The target is a DUF3768 domain-containing protein from Pseudomonadota.

Target sequence: MGFDDEVDAARRRLEAALAVKDEPFDDLAALQALLPRIQAKIQSRRLTFQLGGDDDETSIEIVHVERDEALGFIFADDGEYVFESNHEEFFDDFVDEDADSFTLRLYETLRSDLPKYEVETKG

Starting minibinder: RRRYSRRARLIRRLAEEFRRRYRRYRRQGVSIRRVINRLRRVFYEVGLRSSRDRRLIRRFIRRIFFLN

The two are predicted to dock like this:
């Protein structure tokens, strides 16, 4: 099968996969509820957590204060909370259905990996 | 525990698939640039156009085609 045919087949396959929906989920409400949990658990002068969005998506942005840089983003997708790292070498992506479990995992990854990121990189 | 959301996994798996096939595509006269450009076009055409989508696509294309 040739390259162009495989590209066309891939497009159709991906379209079909993206059309599948899980349970309805109010992304904004979920993130609004999550934000104070994160702020309470992760009390750091080096980070701020900002609810916002770019284009037509809502996220919680995790910002390194001194570097004025987004370390990653939190999304709410189809019944799951999602952390997507901007620095995958230091912070692993992950998902969790449960807000408390997700918040604990985020705390653990930042506590463990933020010092390494700060030492091994320059702002 | 899962590392990636479903959306991220779909993007990653497709890029990996085409990367695995690249030697065959090269024999068909298809450059790596053309593979990457066609993949970016597929992602755009299926609606992966948000800032989040563009970040995921850029990350996995870089990792899979250049940092492999």
């Amino acid at each position: 099968m040739g390259f162009d045919d495989e590209v066309d087949a891939a497009r159709r396959r991906l379209e079909a996969a993206l059309a599948v929906k899980d349970e309805p989920f109010d992304d904004l409400a979920a993130l609004q509820a999550l934000l104070p949990r994160i702020q309470a658990k992760i009390q750091s002068r080096r980070l701020t957590f900002q609810l916002g969005g770019d284009d037509d998506e809502t996220s919680i942005e995790i910002v390194h204060v001194e570097r004025d840089e987004a370390l990653g983003f939190i999304f709410a997708d189809d019944g799951e909370y999602v952390f997507e790292s901007n620095h995958e070498e230091f912070f692993d992506d992950f998902v969790d259905e449960d807000a408390d479990s997700f918040t604990l995992r985020l705390y653990e990854t930042l506590r463990s990996d933020l010092p390494k990121y700060e030492v091994e990189t320059k702002g | 525990r899962r590392r990636y959301s479903r959306r991220a996994r779909l993007i990653r798996r497709l890029a990996e698939e085409f990367r695995r096939r690249y030697r065959r595509y090269r024999r068909q006269g298809v450059s790596i640039r053309r593979v990457i450009n066609r993949l970016r076009r597929v992602f755009y055409e299926v609606g992966l156009r948000s800032s989040r989508d563009r970040r995921l696509i850029r990350r996995f294309i870089r990792r899979i085609f250049f940092l492999n």

All structures and binding effects described here are computed predictions, not measurements.

The first variant, R2→P + R38→A, comes out behind the starting design in the prediction. Binder R2 gives up a salt bridge to target E80 and contact with V95. Binder A38 still lies against target F3 and V7 but cannot pair with D4 as arginine does. The binder also shifts, and neither change can be blamed alone. The start remains the incumbent, the best design so far, on which the next variant is built.

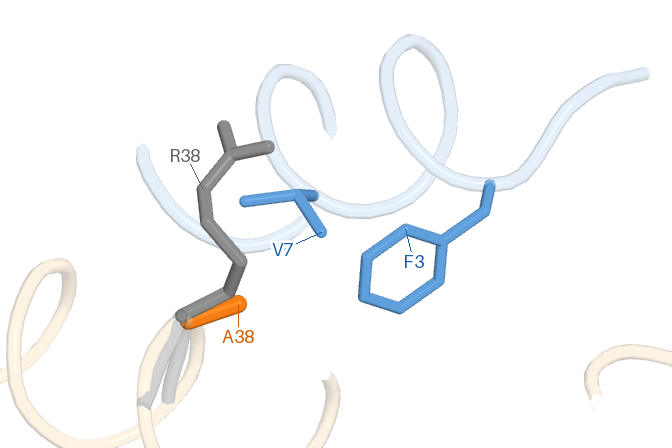
R38→A near target F3 and V7, with the old binder laid onto the new pose (old side chain gray, new orange, target residues blue). Dashes in these pictures mark polar contacts in a single prediction; the text goes by what most predictions agree on, which may be fewer bonds.

With V30→F + L56→V, the modelled interface deteriorates sharply. In the incumbent, loop residue V30 rests against target F3, and L56 in helix 3 against target E84. The variant cannot be placed reliably, so crowding by the ring or valine's shorter reach are only possible explanations.

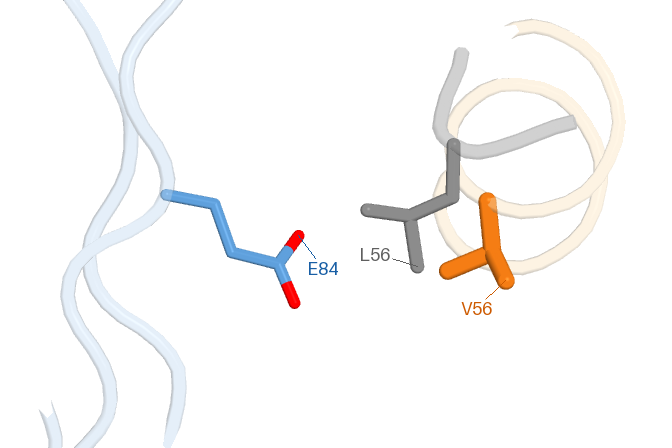
L56→V beside target E84, with the variant laid onto the earlier pose.

R34→K + R54→Y is predicted to diminish binding greatly. In helix 2, lysine keeps the contact with target F3 but loses the salt bridge to D4, despite retaining the charge. In helix 3, tyrosine gives up the bridge to target D55 and finds no lasting partner. Weaker pairing with this acidic surface may explain the drop.

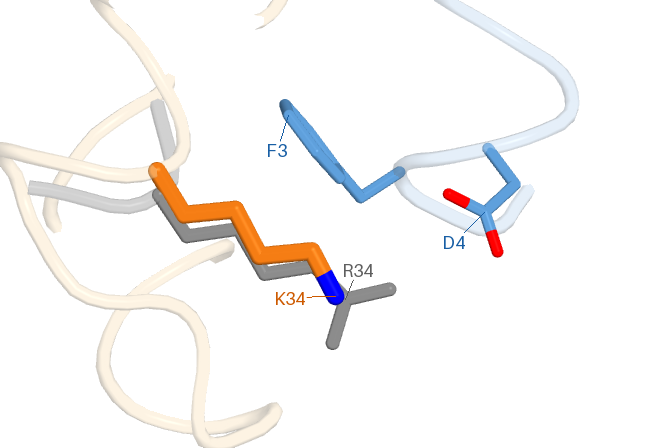
R34→K beside target F3 and D4.

F18→W + V30→M + R52→N + L56→N comes out far behind in the prediction and has no dependable placement. In the incumbent, F18 and V30 meet target F3 and L56 meets E84, while R52 lies along target E57, F75 and E84 and pairs with D77 and E84. A short, neutral asparagine probably cannot replace that arginine, though any of the changes could contribute.

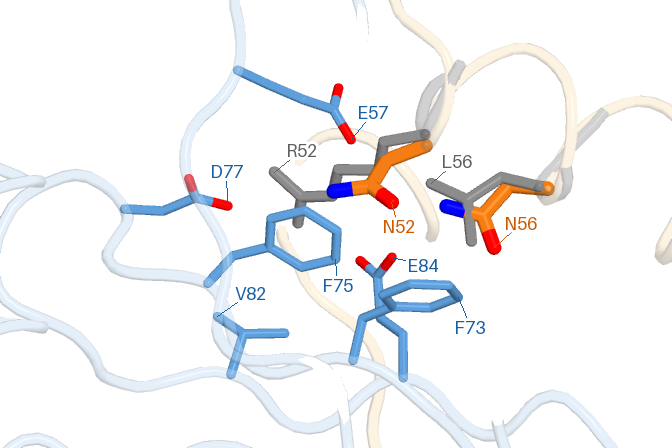
R52→N + L56→N laid onto the earlier pose, near target E57, F75, D77 and E84.

R2→P + S51→R is predicted to boost binding and becomes the incumbent. Proline drops the binder's contacts with target E80 and V95. At the start of helix 3, serine's hydrogen bonds to target D54 and D55 give way to an arginine that lies against D54 and makes a backbone hydrogen bond with it. Positive charge plausibly suits this acidic spot, but the two changes share the result.

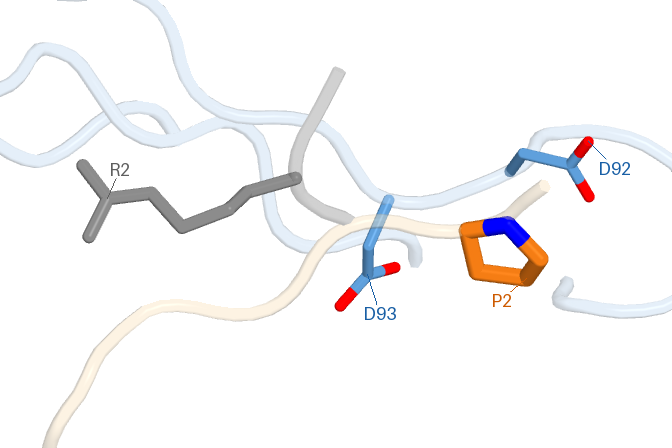
R2→P near target D92 and D93, with the old binder laid onto the new pose.

Under R3→S + R7→K + R21→K + R59→K, the modelled interface deteriorates severely. Binder position 7 loses its salt bridge to target E57, and position 59 loses the bridge to E88 while keeping D93. Binder K21 still pairs with target E6. S3 now hydrogen-bonds to target D22, while binder Y4 and S5 leave target D93 and V82, suggesting that the opening loop has been rerouted.

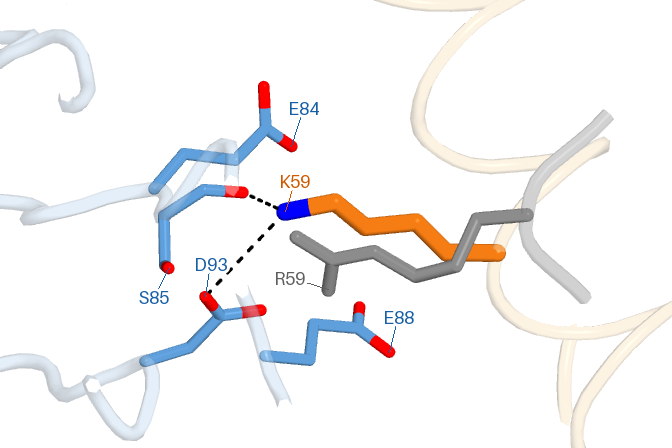
R59→K among target E84, S85, E88 and D93.

The prediction puts R3→N + L14→I far behind. Binder position 3 trades a faint contact around target F94 for an equally faint one with D78, and binder position 14 moves from target A10 to target L14. In the shifted pose, binder R7 loses target E57, and binder R13 approaches target R13, where repulsion may add to the cost.

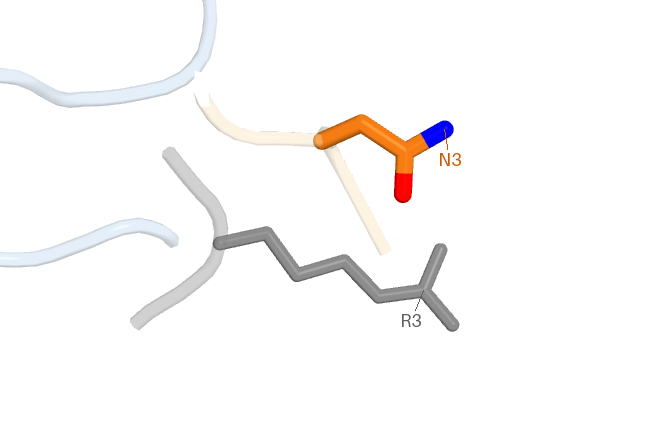
R3→N, with the old binder laid onto the new pose and no target residue close enough to draw.

R3→F + E17→F + R52→H + L56→A is predicted to diminish binding substantially. Both new phenylalanines merely graze the target, and binder E17's salt bridge to target R13 is gone. H52 touches target D27 and hydrogen-bonds to D77, in place of arginine's bridges to E57, D77 and E84. A56 loses target E84 and the binder shifts. The added rings apparently do not make up for the lost charge pairs.

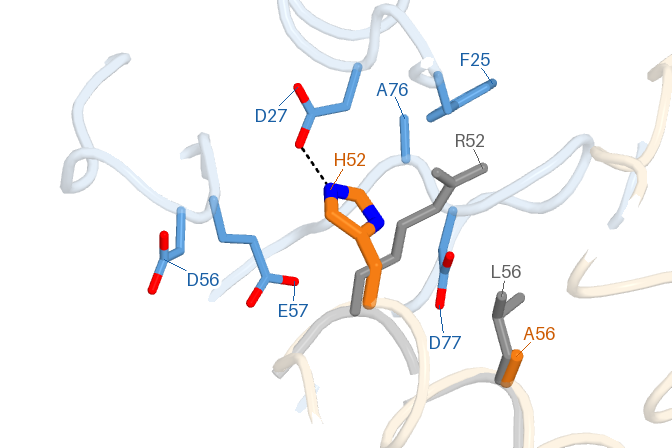
R52→H + L56→A near target D27, E57 and D77, with the old binder laid onto the new pose.

For E17→L + R21→F + R34→S + R59→Q, the modelled interface deteriorates greatly. Each change removes a charge, and salt bridges to target R13, E6, D4, E88 and D93 disappear. Binder F21 does settle against target F3, E6 and V7, but binder F18 loses F3 and A10, so the new ring may displace packing as much as add to it.

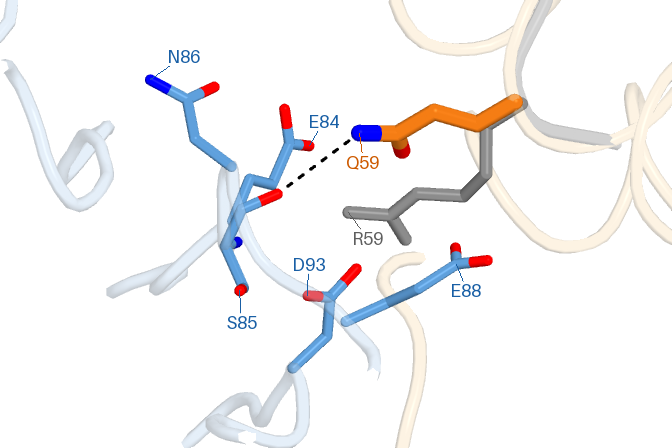
R59→Q near target E84, S85, N86, E88 and D93.

R58→N + R59→K comes out ahead in the prediction, and both helix 3 changes are carried forward. Position 58 has no stable target partner before or after. K59 does what arginine does, hydrogen-bonding to the backbone of target S85 and pairing with E88 and D93. Elsewhere, binder R7 gains a bridge to target D77 and R51 loses its backbone bond to target D54. These contacts do not clearly explain the gain.

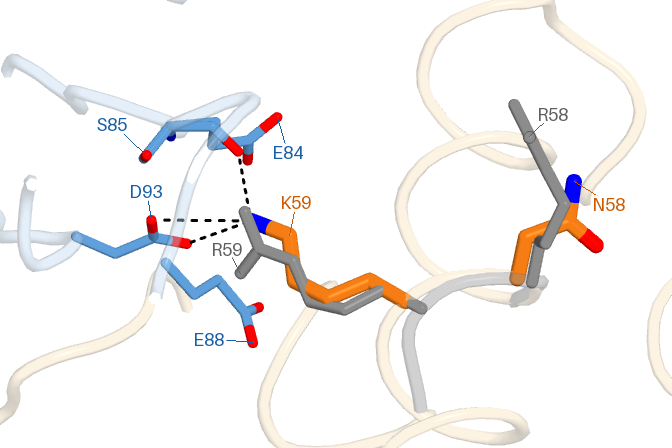
R58→N + R59→K with target E84, S85, E88 and D93.

Y4→Q + S5→I + E45→D + L48→F is predicted to diminish binding steeply. The binder's opening loop lets go of target D93 and V82, and position 45 loses target R11, perhaps because aspartate is shorter than glutamate. Of the changed residues only F48 keeps its partner, target L18, and the pose moves.

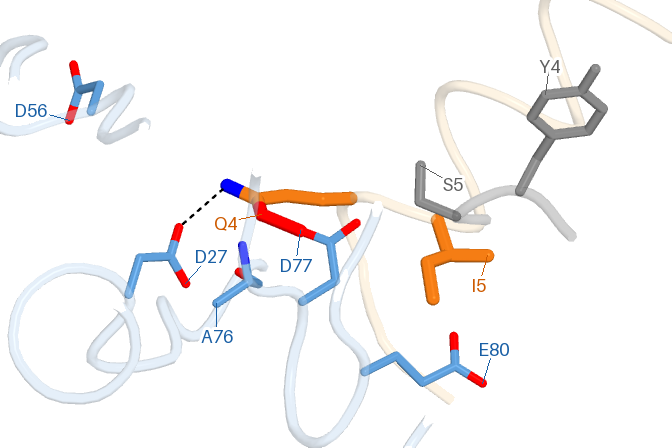
Y4→Q + S5→I near target D27, D56, A76, D77 and E80, with the old binder laid onto the new pose.

F18→H + V46→A comes out about level in the prediction, so the incumbent stays. Histidine only brushes target E6, V7 and A10, where phenylalanine covers those and F3. Alanine keeps target L14 but loses E15 and L18. The contacts do not show why this thinner packing costs so little, a reminder that a residue can touch the target without being essential.

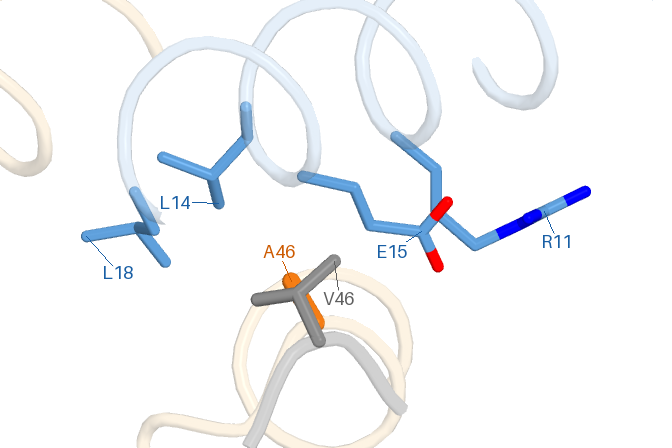
V46→A beside target R11, L14, E15 and L18.

R23→P + K59→R leaves predicted binding essentially unchanged and is not kept. Position 23 in helix 1 has no persistent target contact, although proline is generally a risk inside a helix. Binder R59 retains target S85 and D93 and touches E88 without a salt bridge. Either basic residue seems workable here, which cautions against crediting the earlier gain to lysine alone.

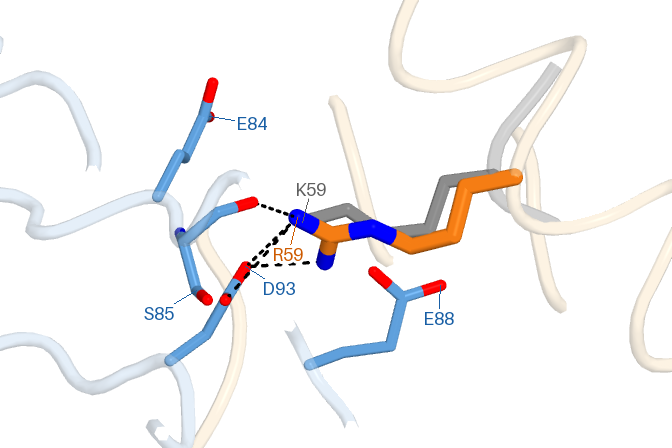
K59→R among target E84, S85, E88 and D93.

With L14→R + L56→V, the modelled interface deteriorates markedly. Binder R14 keeps leucine's contact with target A10 and adds target L14, but brings a positive charge close to target R13. V56 hardly reaches target E84, and binder R7 loses its bridges to target E57 and D77. Repulsion and lost packing are both plausible causes.

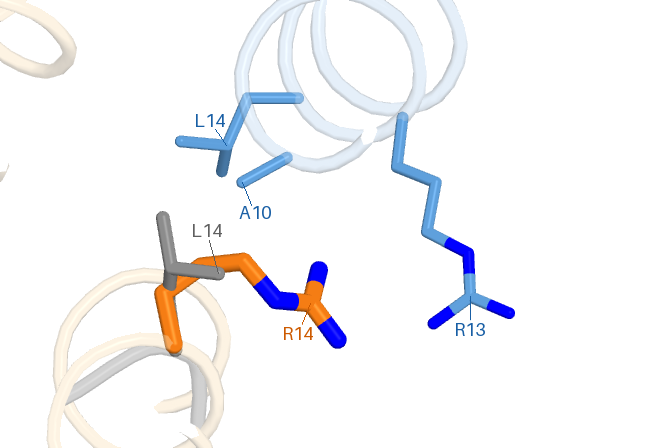
Binder L14→R beside target A10, R13 and L14.

F18→R + R52→I falls far behind in the prediction, with no trustworthy model of the complex. Judging from the incumbent, it puts a charge against the nonpolar patch of target F3, V7 and A10, and a hydrocarbon among target E57, D77 and E84. Both look chemically mismatched.

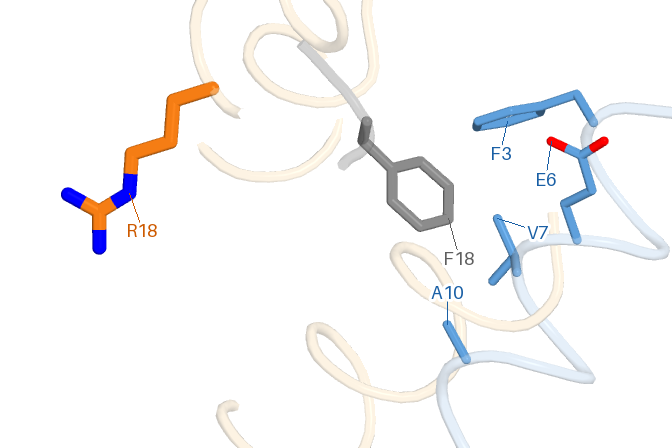
F18→R near target F3, E6, V7 and A10, with the variant laid onto the earlier pose.

L10→F + L48→Y is predicted to diminish binding. Binder F10 keeps target L14 and A17 but loses L18, while Y48 holds target L18 and adds L14. Binder R6 also loses its hydrogen bond to the backbone of target A17, and E45 parts from target R11. Two rings may fit this patch less comfortably than two leucines.

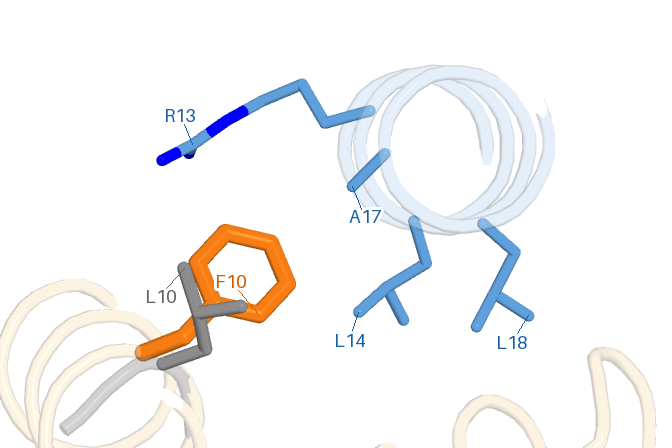
L10→F beside target R13, L14, A17 and L18.

With R12→L + R38→A + R63→L + F66→I, the modelled interface improves, and all four changes are kept. Binder positions 12 and 66 have no lasting target contact in either form. A38 stays against target F3 and V7 without the bridge to D4, and L63 leans on target E88 instead of pairing with it. In the opening loop, P2 now meets target D92, and R3 swaps its bridge to D92 for a backbone hydrogen bond with D93. No single contact explains the gain. Notice that P2 and A38, unfavorable together in the first variant, now coexist in a different background.

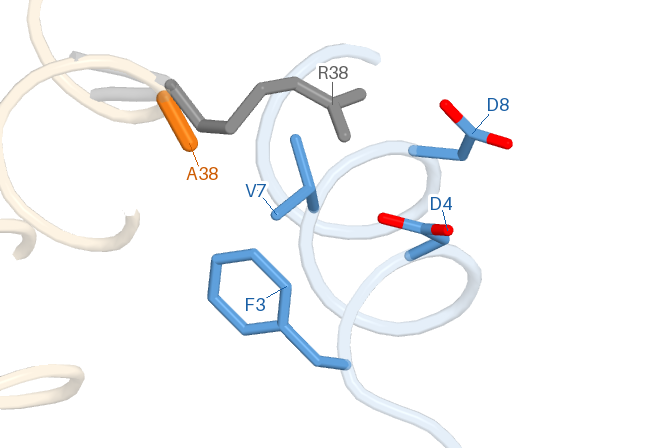
R38→A beside target F3, D4, V7 and D8.

This variant is the best overall and comes out far ahead of the start in the prediction. It carries R2→P + R12→L + R38→A + S51→R + R58→N + R59→K + R63→L + F66→I.

Final sequence: RPRYSRRARLILRLAEEFRRRYRRYRRQGVSIRRVINALRRVFYEVGLRSRRDRRLINKFIRLIFILN

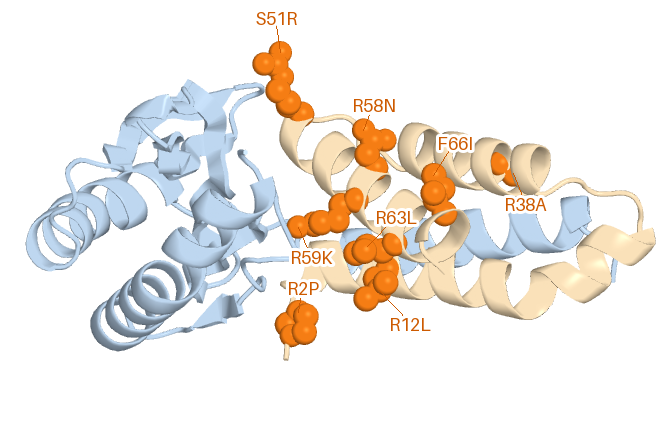
The final complex, with the target pale blue, the binder pale orange and side chains that differ from the start as orange spheres.

Along the target helix from F3 to L18, the predictions favor a mostly nonpolar binder face: Y25, V30, V35 and A38 around target F3, and leucines at binder positions 10, 14 and 48 further along. Binder F18 and V46 belong to this face but tolerate histidine and alanine together. At its edge, binder E17 pairs with target R13, R21 and R24 with target E6, and R34 with target D4.

On the target's acidic strands and loops, the predictions favor long, basic side chains: binder R7 at target E57, R51 at D54, R52 at D77 and E84, and lysine or arginine at position 59 near E88 and D93. They also favor keeping binder L56 against target E84, and Y4 and S5 against target D93 and V82.

Because every variant combines changes, the warnings are inferences. The predictions disfavor neutralizing binder R52, shortening L56, placing positive charge beside target R13, putting rings at both positions 10 and 48, and dislodging the opening loop. Yet not every salt bridge needs preserving, as the best design does without those from binder positions 2, 38 and 63.